# Variants of a minibinder against a bacterial DUF3052 protein

The target was a bacterial DUF3052 domain-containing protein.

Target sequence: MAGYSGTPLPQKLGIKPQARVAFVELPAAVRKALKAAVSECHIEDDETGALDFAMAFVKAQSELKKQFPGLPRRLAPAGMLWVSWPKKSSGVPTDLTEDKVREIGLQNGLVDVKVCAVTETWSGLKFVRRLKDRPSKAKA

Starting binder sequence: MRKFRITALDPDNDGDYYSLTAEFGEADVSVPSDPDLEKKVMSEEDAEKLKEELGNAVEMSADEIESALEKYTNLKWSVEEI

All structures and effects on binding described here were predicted by computation, and none was measured experimentally.

## Glu23Phe and Pro32Phe

The first mutant changed Glu23, which formed a salt bridge from the binder's second strand to target Arg130, and Pro32, a loop residue without a stable target contact. Predicted binding was greatly improved, and this mutant became the reference for further changes. Phe23 lay against Arg130 and binder Leu20 gained contact with target Val113, while Phe32 found no lasting partner. These contacts did not reveal which change was responsible.

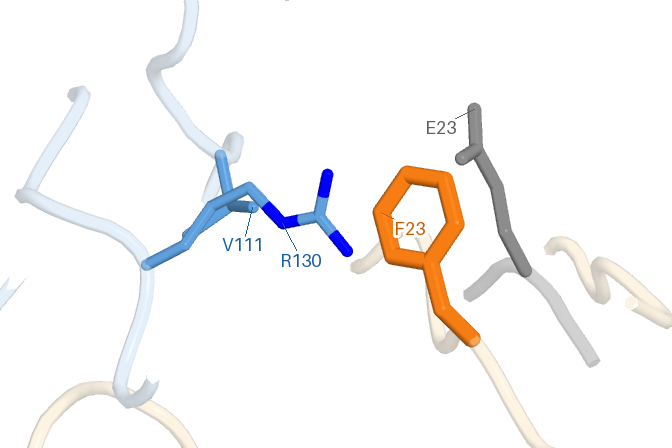
Glu23Phe, with the old side chain in gray, the new one in orange, and target Val111 and Arg130 in blue. In every panel, a dashed line is a polar contact in that particular model; some don't hold up in repeat predictions, and the text doesn't count them.

## Ser19His and Leu20His

In the binder's second strand, Ser19 hydrogen-bonded to target Arg102 and paired its backbone with target Val113, which Leu20 also touched. Replacing both with histidine reduced predicted binding. His19 kept the serine's bonds, and both histidines added hydrogen bonds to target Asp112, but binder Tyr17 stopped resting against target Glu98. The rings may have disturbed the strand's fit despite the added bonds.

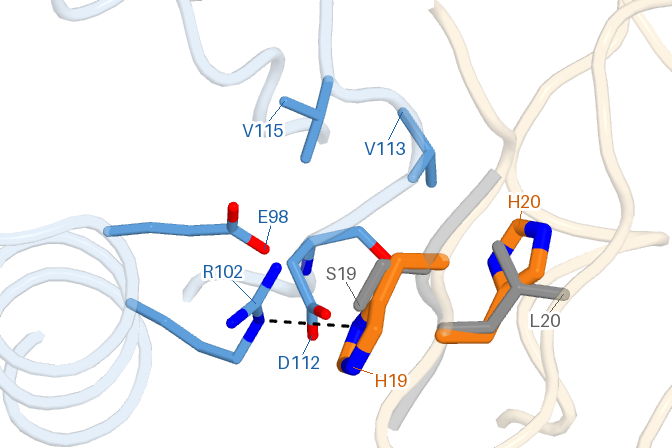
Ser19His and Leu20His beside target Arg102, Asp112 and Val113.

## Asp16Ser and Tyr17Ile

Binder loop residue Asp16 formed a salt bridge with target Lys12, touched Cys116 and hydrogen-bonded to the Ala117 backbone. Its neighbor in the second strand, Tyr17, lay against target Glu98 and Val115 and hydrogen-bonded to both. With serine and isoleucine in their places, predicted binding was reduced. Ser16 touched only target Lys114, and Ile17 retained only the backbone bond to Val115. Losing polar contacts at adjacent positions probably loosened this end of the interface.

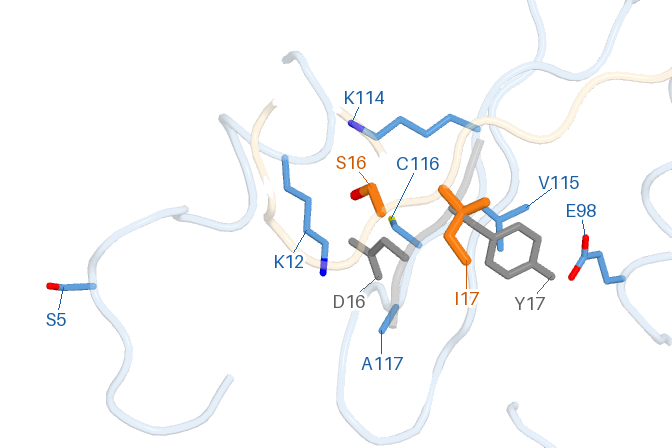
Asp16Ser and Tyr17Ile near target Lys12, Glu98, Lys114 and Val115.

## Asp16Met and Tyr17Lys

The same binder pair, whose partners included target Lys12 and Glu98, was next changed to methionine and lysine. Predicted binding was sharply reduced. The mutant could not be placed reliably on the target, leaving no contacts to interpret. Removing an acid and adding a base near target Lys12 and Lys114 may have been electrostatically unfavorable.

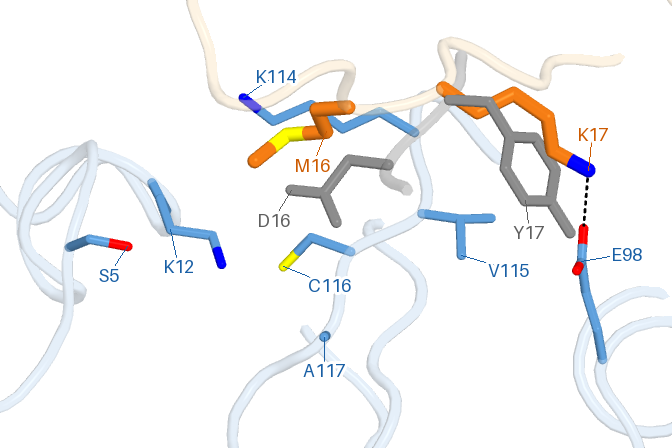
Asp16Met and Tyr17Lys, shown with target Lys12, Glu98 and Lys114.

## Ser19Gly and Asp28Ser

This mutant removed the side chain of binder Ser19, a partner of target Arg102, and changed loop residue Asp28, which only grazed target Leu131. The result was strongly reduced predicted binding. Ser28 remained peripheral, whereas Gly19 lost both the Arg102 bond and the backbone pairing with target Val113. Glycine's flexibility plausibly destabilized the strand, although its effect was not isolated.

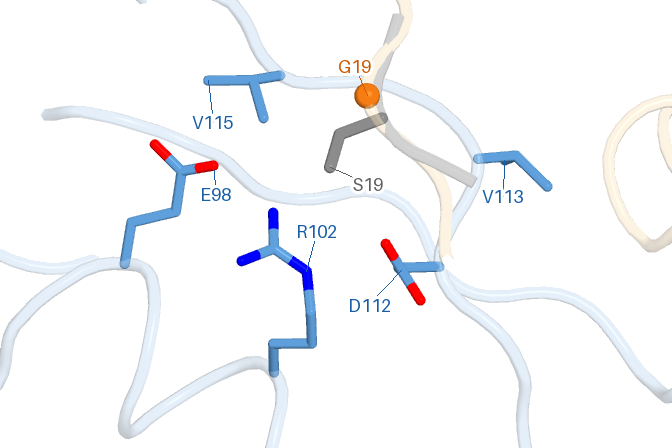
Ser19Gly opposite target Arg102, Asp112 and Val113.

## Arg5Asn and Thr21Met

Arg5, in the binder's first strand, sat near the like charge of target Arg102. Thr21, in the second, touched target Leu106 and hydrogen-bonded to Asp112 through both backbone and side chain. Changing them to asparagine and methionine greatly reduced predicted binding. Asn5 made no persistent contact, and Met21 kept only Leu106. The lost Asp112 bonds likely outweighed any relief of charge repulsion.

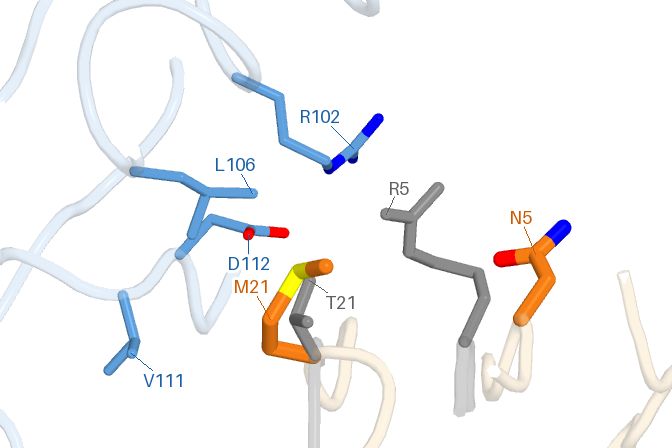
Thr21Met and Arg5Asn with target Arg102, Leu106 and Asp112.

## Leu20Pro and Asp34Ser

Binder Leu20 and loop residue Asp34 both contacted target Val113, and Asp34 also touched target Val128 and formed a salt bridge with Lys126. Predicted binding was reduced when they became proline and serine. Pro20 made only glancing contact and Ser34 none that lasted, while target Arg134 traded its bond with binder Ser33 for a salt bridge with binder Asp36. Either proline's poor fit in a strand or the missing Lys126 bridge could account for the result.

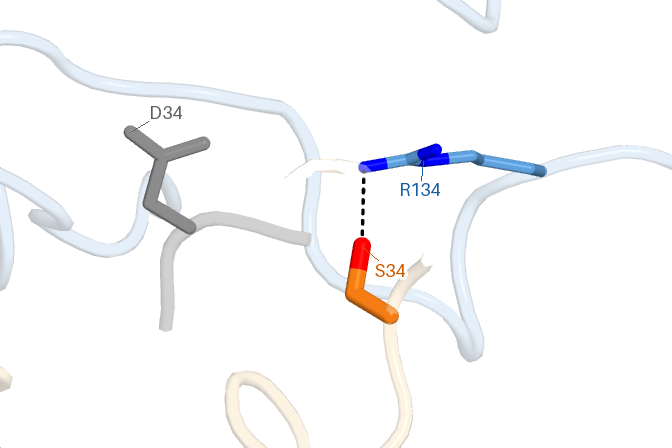
Asp34Ser and target Arg134, with the old binder superimposed on the new pose.

## Thr21Leu and Glu26Tyr

Leucine replaced binder Thr21, the partner of target Leu106 and Asp112, and tyrosine replaced Glu26, a loop residue with no regular contact. This pair left predicted binding much reduced. Leu21 still touched Leu106 but lost both Asp112 bonds, and Tyr26 merely brushed target Lys132. As with methionine, a hydrophobic side chain at position 21 seemed a poor substitute for threonine and its hydroxyl.

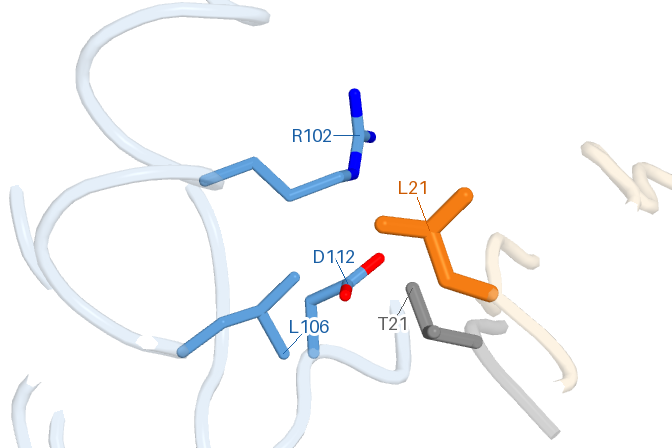
Thr21Leu among target Arg102, Leu106 and Asp112.

## Phe23Tyr

A single change added a hydroxyl to binder Phe23, whose ring rested on target Arg130. Predicted binding was essentially unchanged, and the reference kept phenylalanine. Tyr23 made only light contact with target Leu106, Val111 and Arg130, suggesting that close aromatic packing here contributed little.

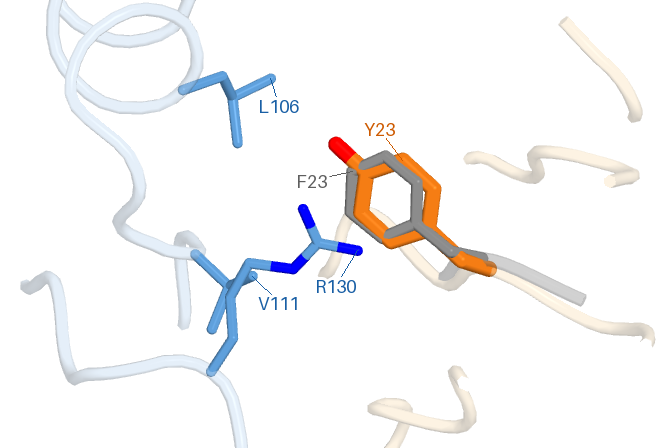
Phe23Tyr next to target Leu106, Val111 and Arg130.

## Ser19Ile

Binder Ser19, hydrogen-bonded to target Arg102 and Val113, was now changed alone. Isoleucine reduced predicted binding. It preserved the backbone pairing and lay against target Asp112 and Val113, but the Arg102 bond disappeared, and binder Tyr17, Leu20 and Thr21 each lost a packing contact. Together with the histidine and glycine mutants, this pointed to a preference for a small polar side chain.

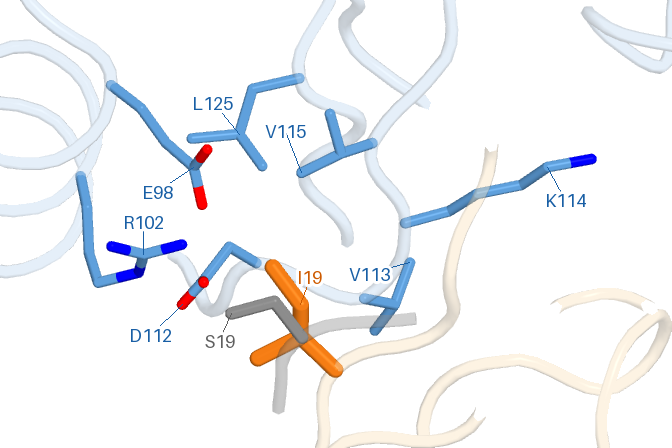
Ser19Ile facing target Arg102, Asp112 and Val113.

## Asp10Glu and Ser30Asp

Two binder loop residues were changed: Asp10, which formed a salt bridge with target Lys114, and Ser30, which scarcely reached target Leu131. The mutant showed reduced predicted binding. Asp30 settled against Leu131 and bonded to its backbone, but Glu10 lost the bridge, and binder Asn13 lost contacts with target Thr7 and Lys12. The longer acid may have rearranged its loop at a cost that Asp30 could not offset.

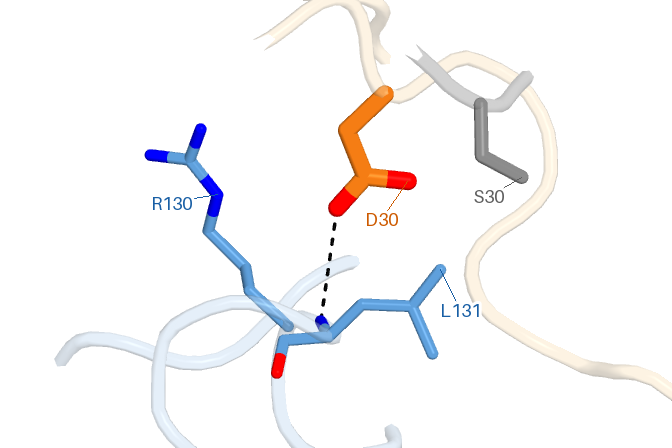
Ser30Asp alongside target Arg130 and Leu131.

## Leu20Arg and Phe23Gln

Polar residues replaced binder Leu20 and Phe23, which touched target Val113 and Arg130, respectively. Relative to the reference, predicted binding was reduced. Arg20 lay against target Val111 and Asp112 without forming a salt bridge, and Gln23 had no stable partner. The new contacts apparently did not make up for those lost.

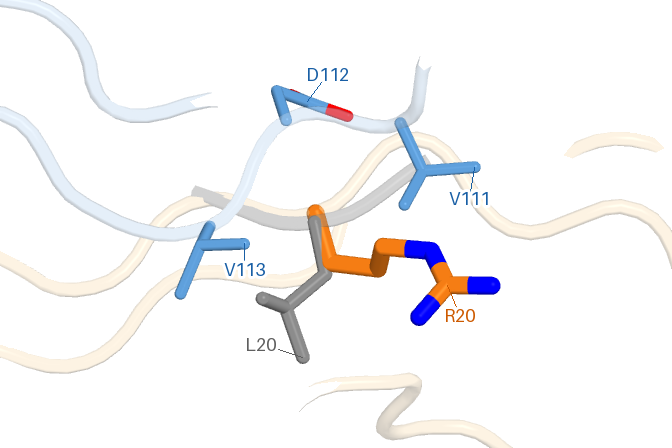
Leu20Arg beside target Val111, Asp112 and Val113.

## Asp10Arg and Asp16Val

Binder Asp10 and Asp16 formed salt bridges with target Lys114 and Lys12, respectively. Substituting arginine and valine reduced predicted binding severely, and no reliable bound arrangement emerged. Like Asp16Met with Tyr17Lys, this pair removed Asp16 and added a positive charge nearby, which probably suited the target's lysines poorly.

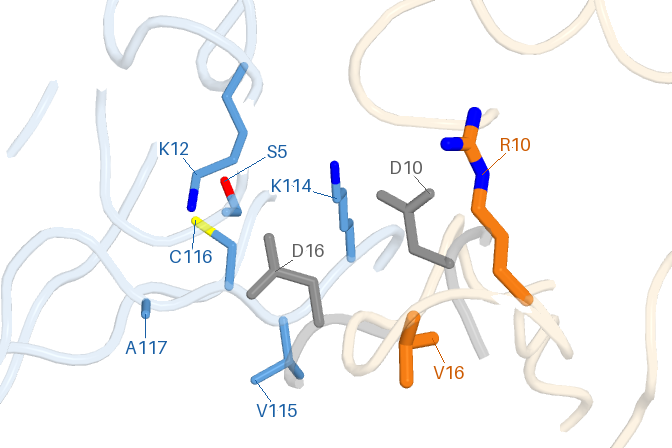
Asp16Val and Asp10Arg superimposed on the earlier design's pose, near target Lys12 and Lys114.

## Ser33Asp

Binder loop residue Ser33, whose backbone hydrogen-bonded to target Arg134, was changed to aspartate. Predicted binding was improved, and the mutant became the reference. Asp33 kept that bond, added one to the backbone of target Leu131, and fitted against target Val111 and Arg130. The gain belonged to this change alone and likely reflected the extra contacts made by a short acid in a basic region.

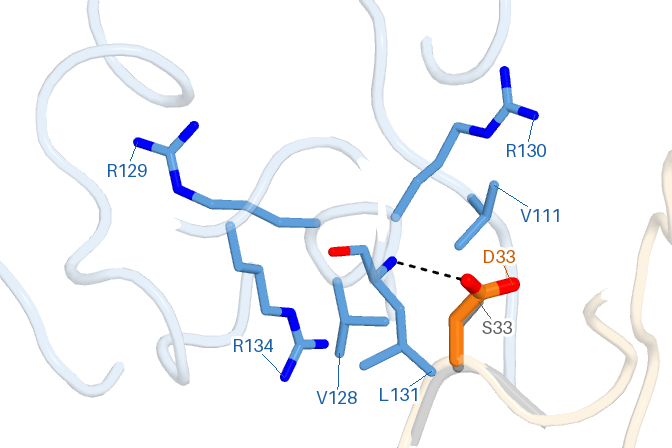
Ser33Asp with target Val111, Arg130, Leu131 and Arg134.

## Tyr17His and Phe23Glu

Histidine replaced binder Tyr17, the partner of target Glu98 and Val115, while Phe23, lying on target Arg130, reverted to glutamate. Together they improved predicted binding, and both were carried into the reference. His17 kept the hydrogen bonds to Glu98 and Val115, and Glu23 formed salt bridges with target Arg130 and Lys132. Arg130 also gained a bridge to binder Asp33 and a bond to the binder backbone at Thr21. This charged network was a plausible cause, though His17 may have contributed.

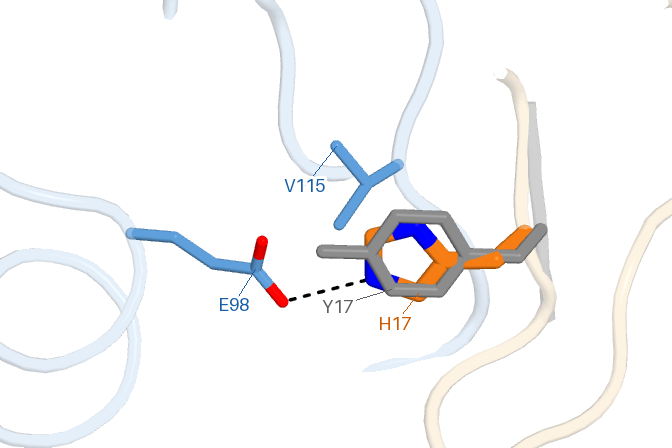
Tyr17His against target Glu98 and Val115.

## Glu23Met and Asp33Gln

Binder Glu23 and Asp33 both formed salt bridges with target Arg130, and Glu23 formed another with target Lys132. When both were made neutral, predicted binding was greatly reduced. Met23 still touched Arg130 and Gln33 kept the hydrogen bonds to target Leu131 and Arg134, but the bridges vanished, as did binder Thr21's bond to Arg130. Negative charge at one or both positions therefore appeared important.

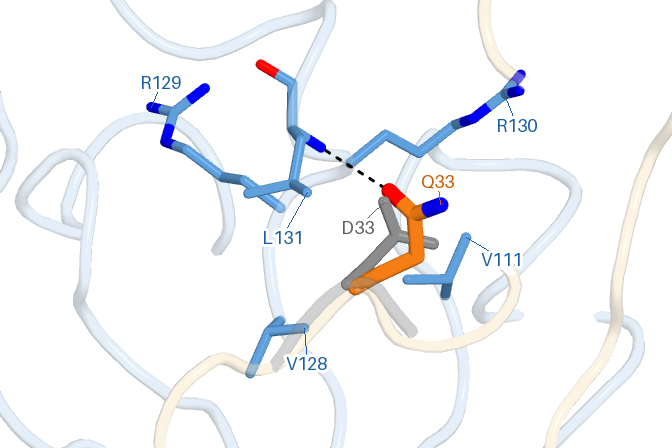
Asp33Gln near target Val111, Arg130 and Leu131.

## His17Tyr and Asp33Glu

Binder His17, bonded to target Glu98 and Val115, returned to tyrosine, and Asp33, bridged to target Arg130, was lengthened to glutamate. These changes reduced predicted binding. Tyr17 regained its packing against Glu98, but Glu33 formed no salt bridge, binder Glu23 lost its bridge to target Lys132, and binder Thr21 lost its Arg130 bond. The longer acid may have fitted the network less well, although the two effects were not separated.

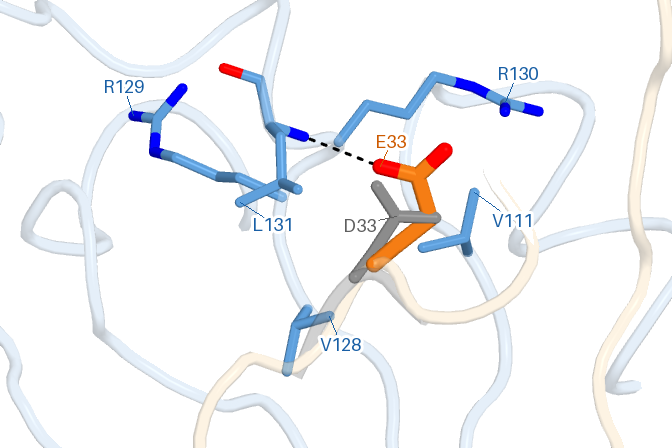
Asp33Glu beside target Val111, Arg130 and Leu131.

## Tyr17His, Pro32Phe and Ser33Asp combined

The best design overall was the reference produced by Tyr17His and Phe23Glu. It differed from the start by Tyr17His, Pro32Phe and Ser33Asp, and its predicted binding was greatly improved over that design. Because position 23 had returned to glutamate, Pro32Phe may have driven the first gain, perhaps by reshaping its loop, but it was never tested alone.

Final binder sequence: MRKFRITALDPDNDGDHYSLTAEFGEADVSVFDDPDLEKKVMSEEDAEKLKEELGNAVEMSADEIESALEKYTNLKWSVEEI

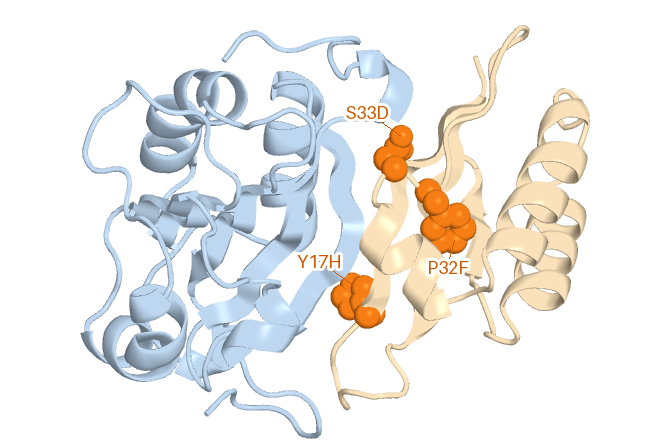
The final complex, with the target in pale blue, the binder in pale orange and side chains that differ from the start as orange spheres.

The predictions favored a binder strand paired with the backbone of target Val113 and Val115 and carrying polar side chains: histidine or tyrosine at position 17 for target Glu98, a small Ser19 for target Arg102 and Asp112, and Thr21 for target Asp112 and Leu106. Around that strand they favored acids facing the target's basic residues, with binder Asp16 meeting Lys12, Glu23 meeting Arg130 and Lys132, Asp33 meeting Arg130, and Asp34 meeting Lys126.

Although most evidence came from paired changes, the predictions argued against glycine or bulky residues at binder position 19, proline or polar replacements for Leu20, and purely hydrophobic side chains at 21. They also disfavored lengthening Asp10 or Asp33, neutralizing Glu23 and Asp33 together, and removing Asp16 while adding positive charge nearby.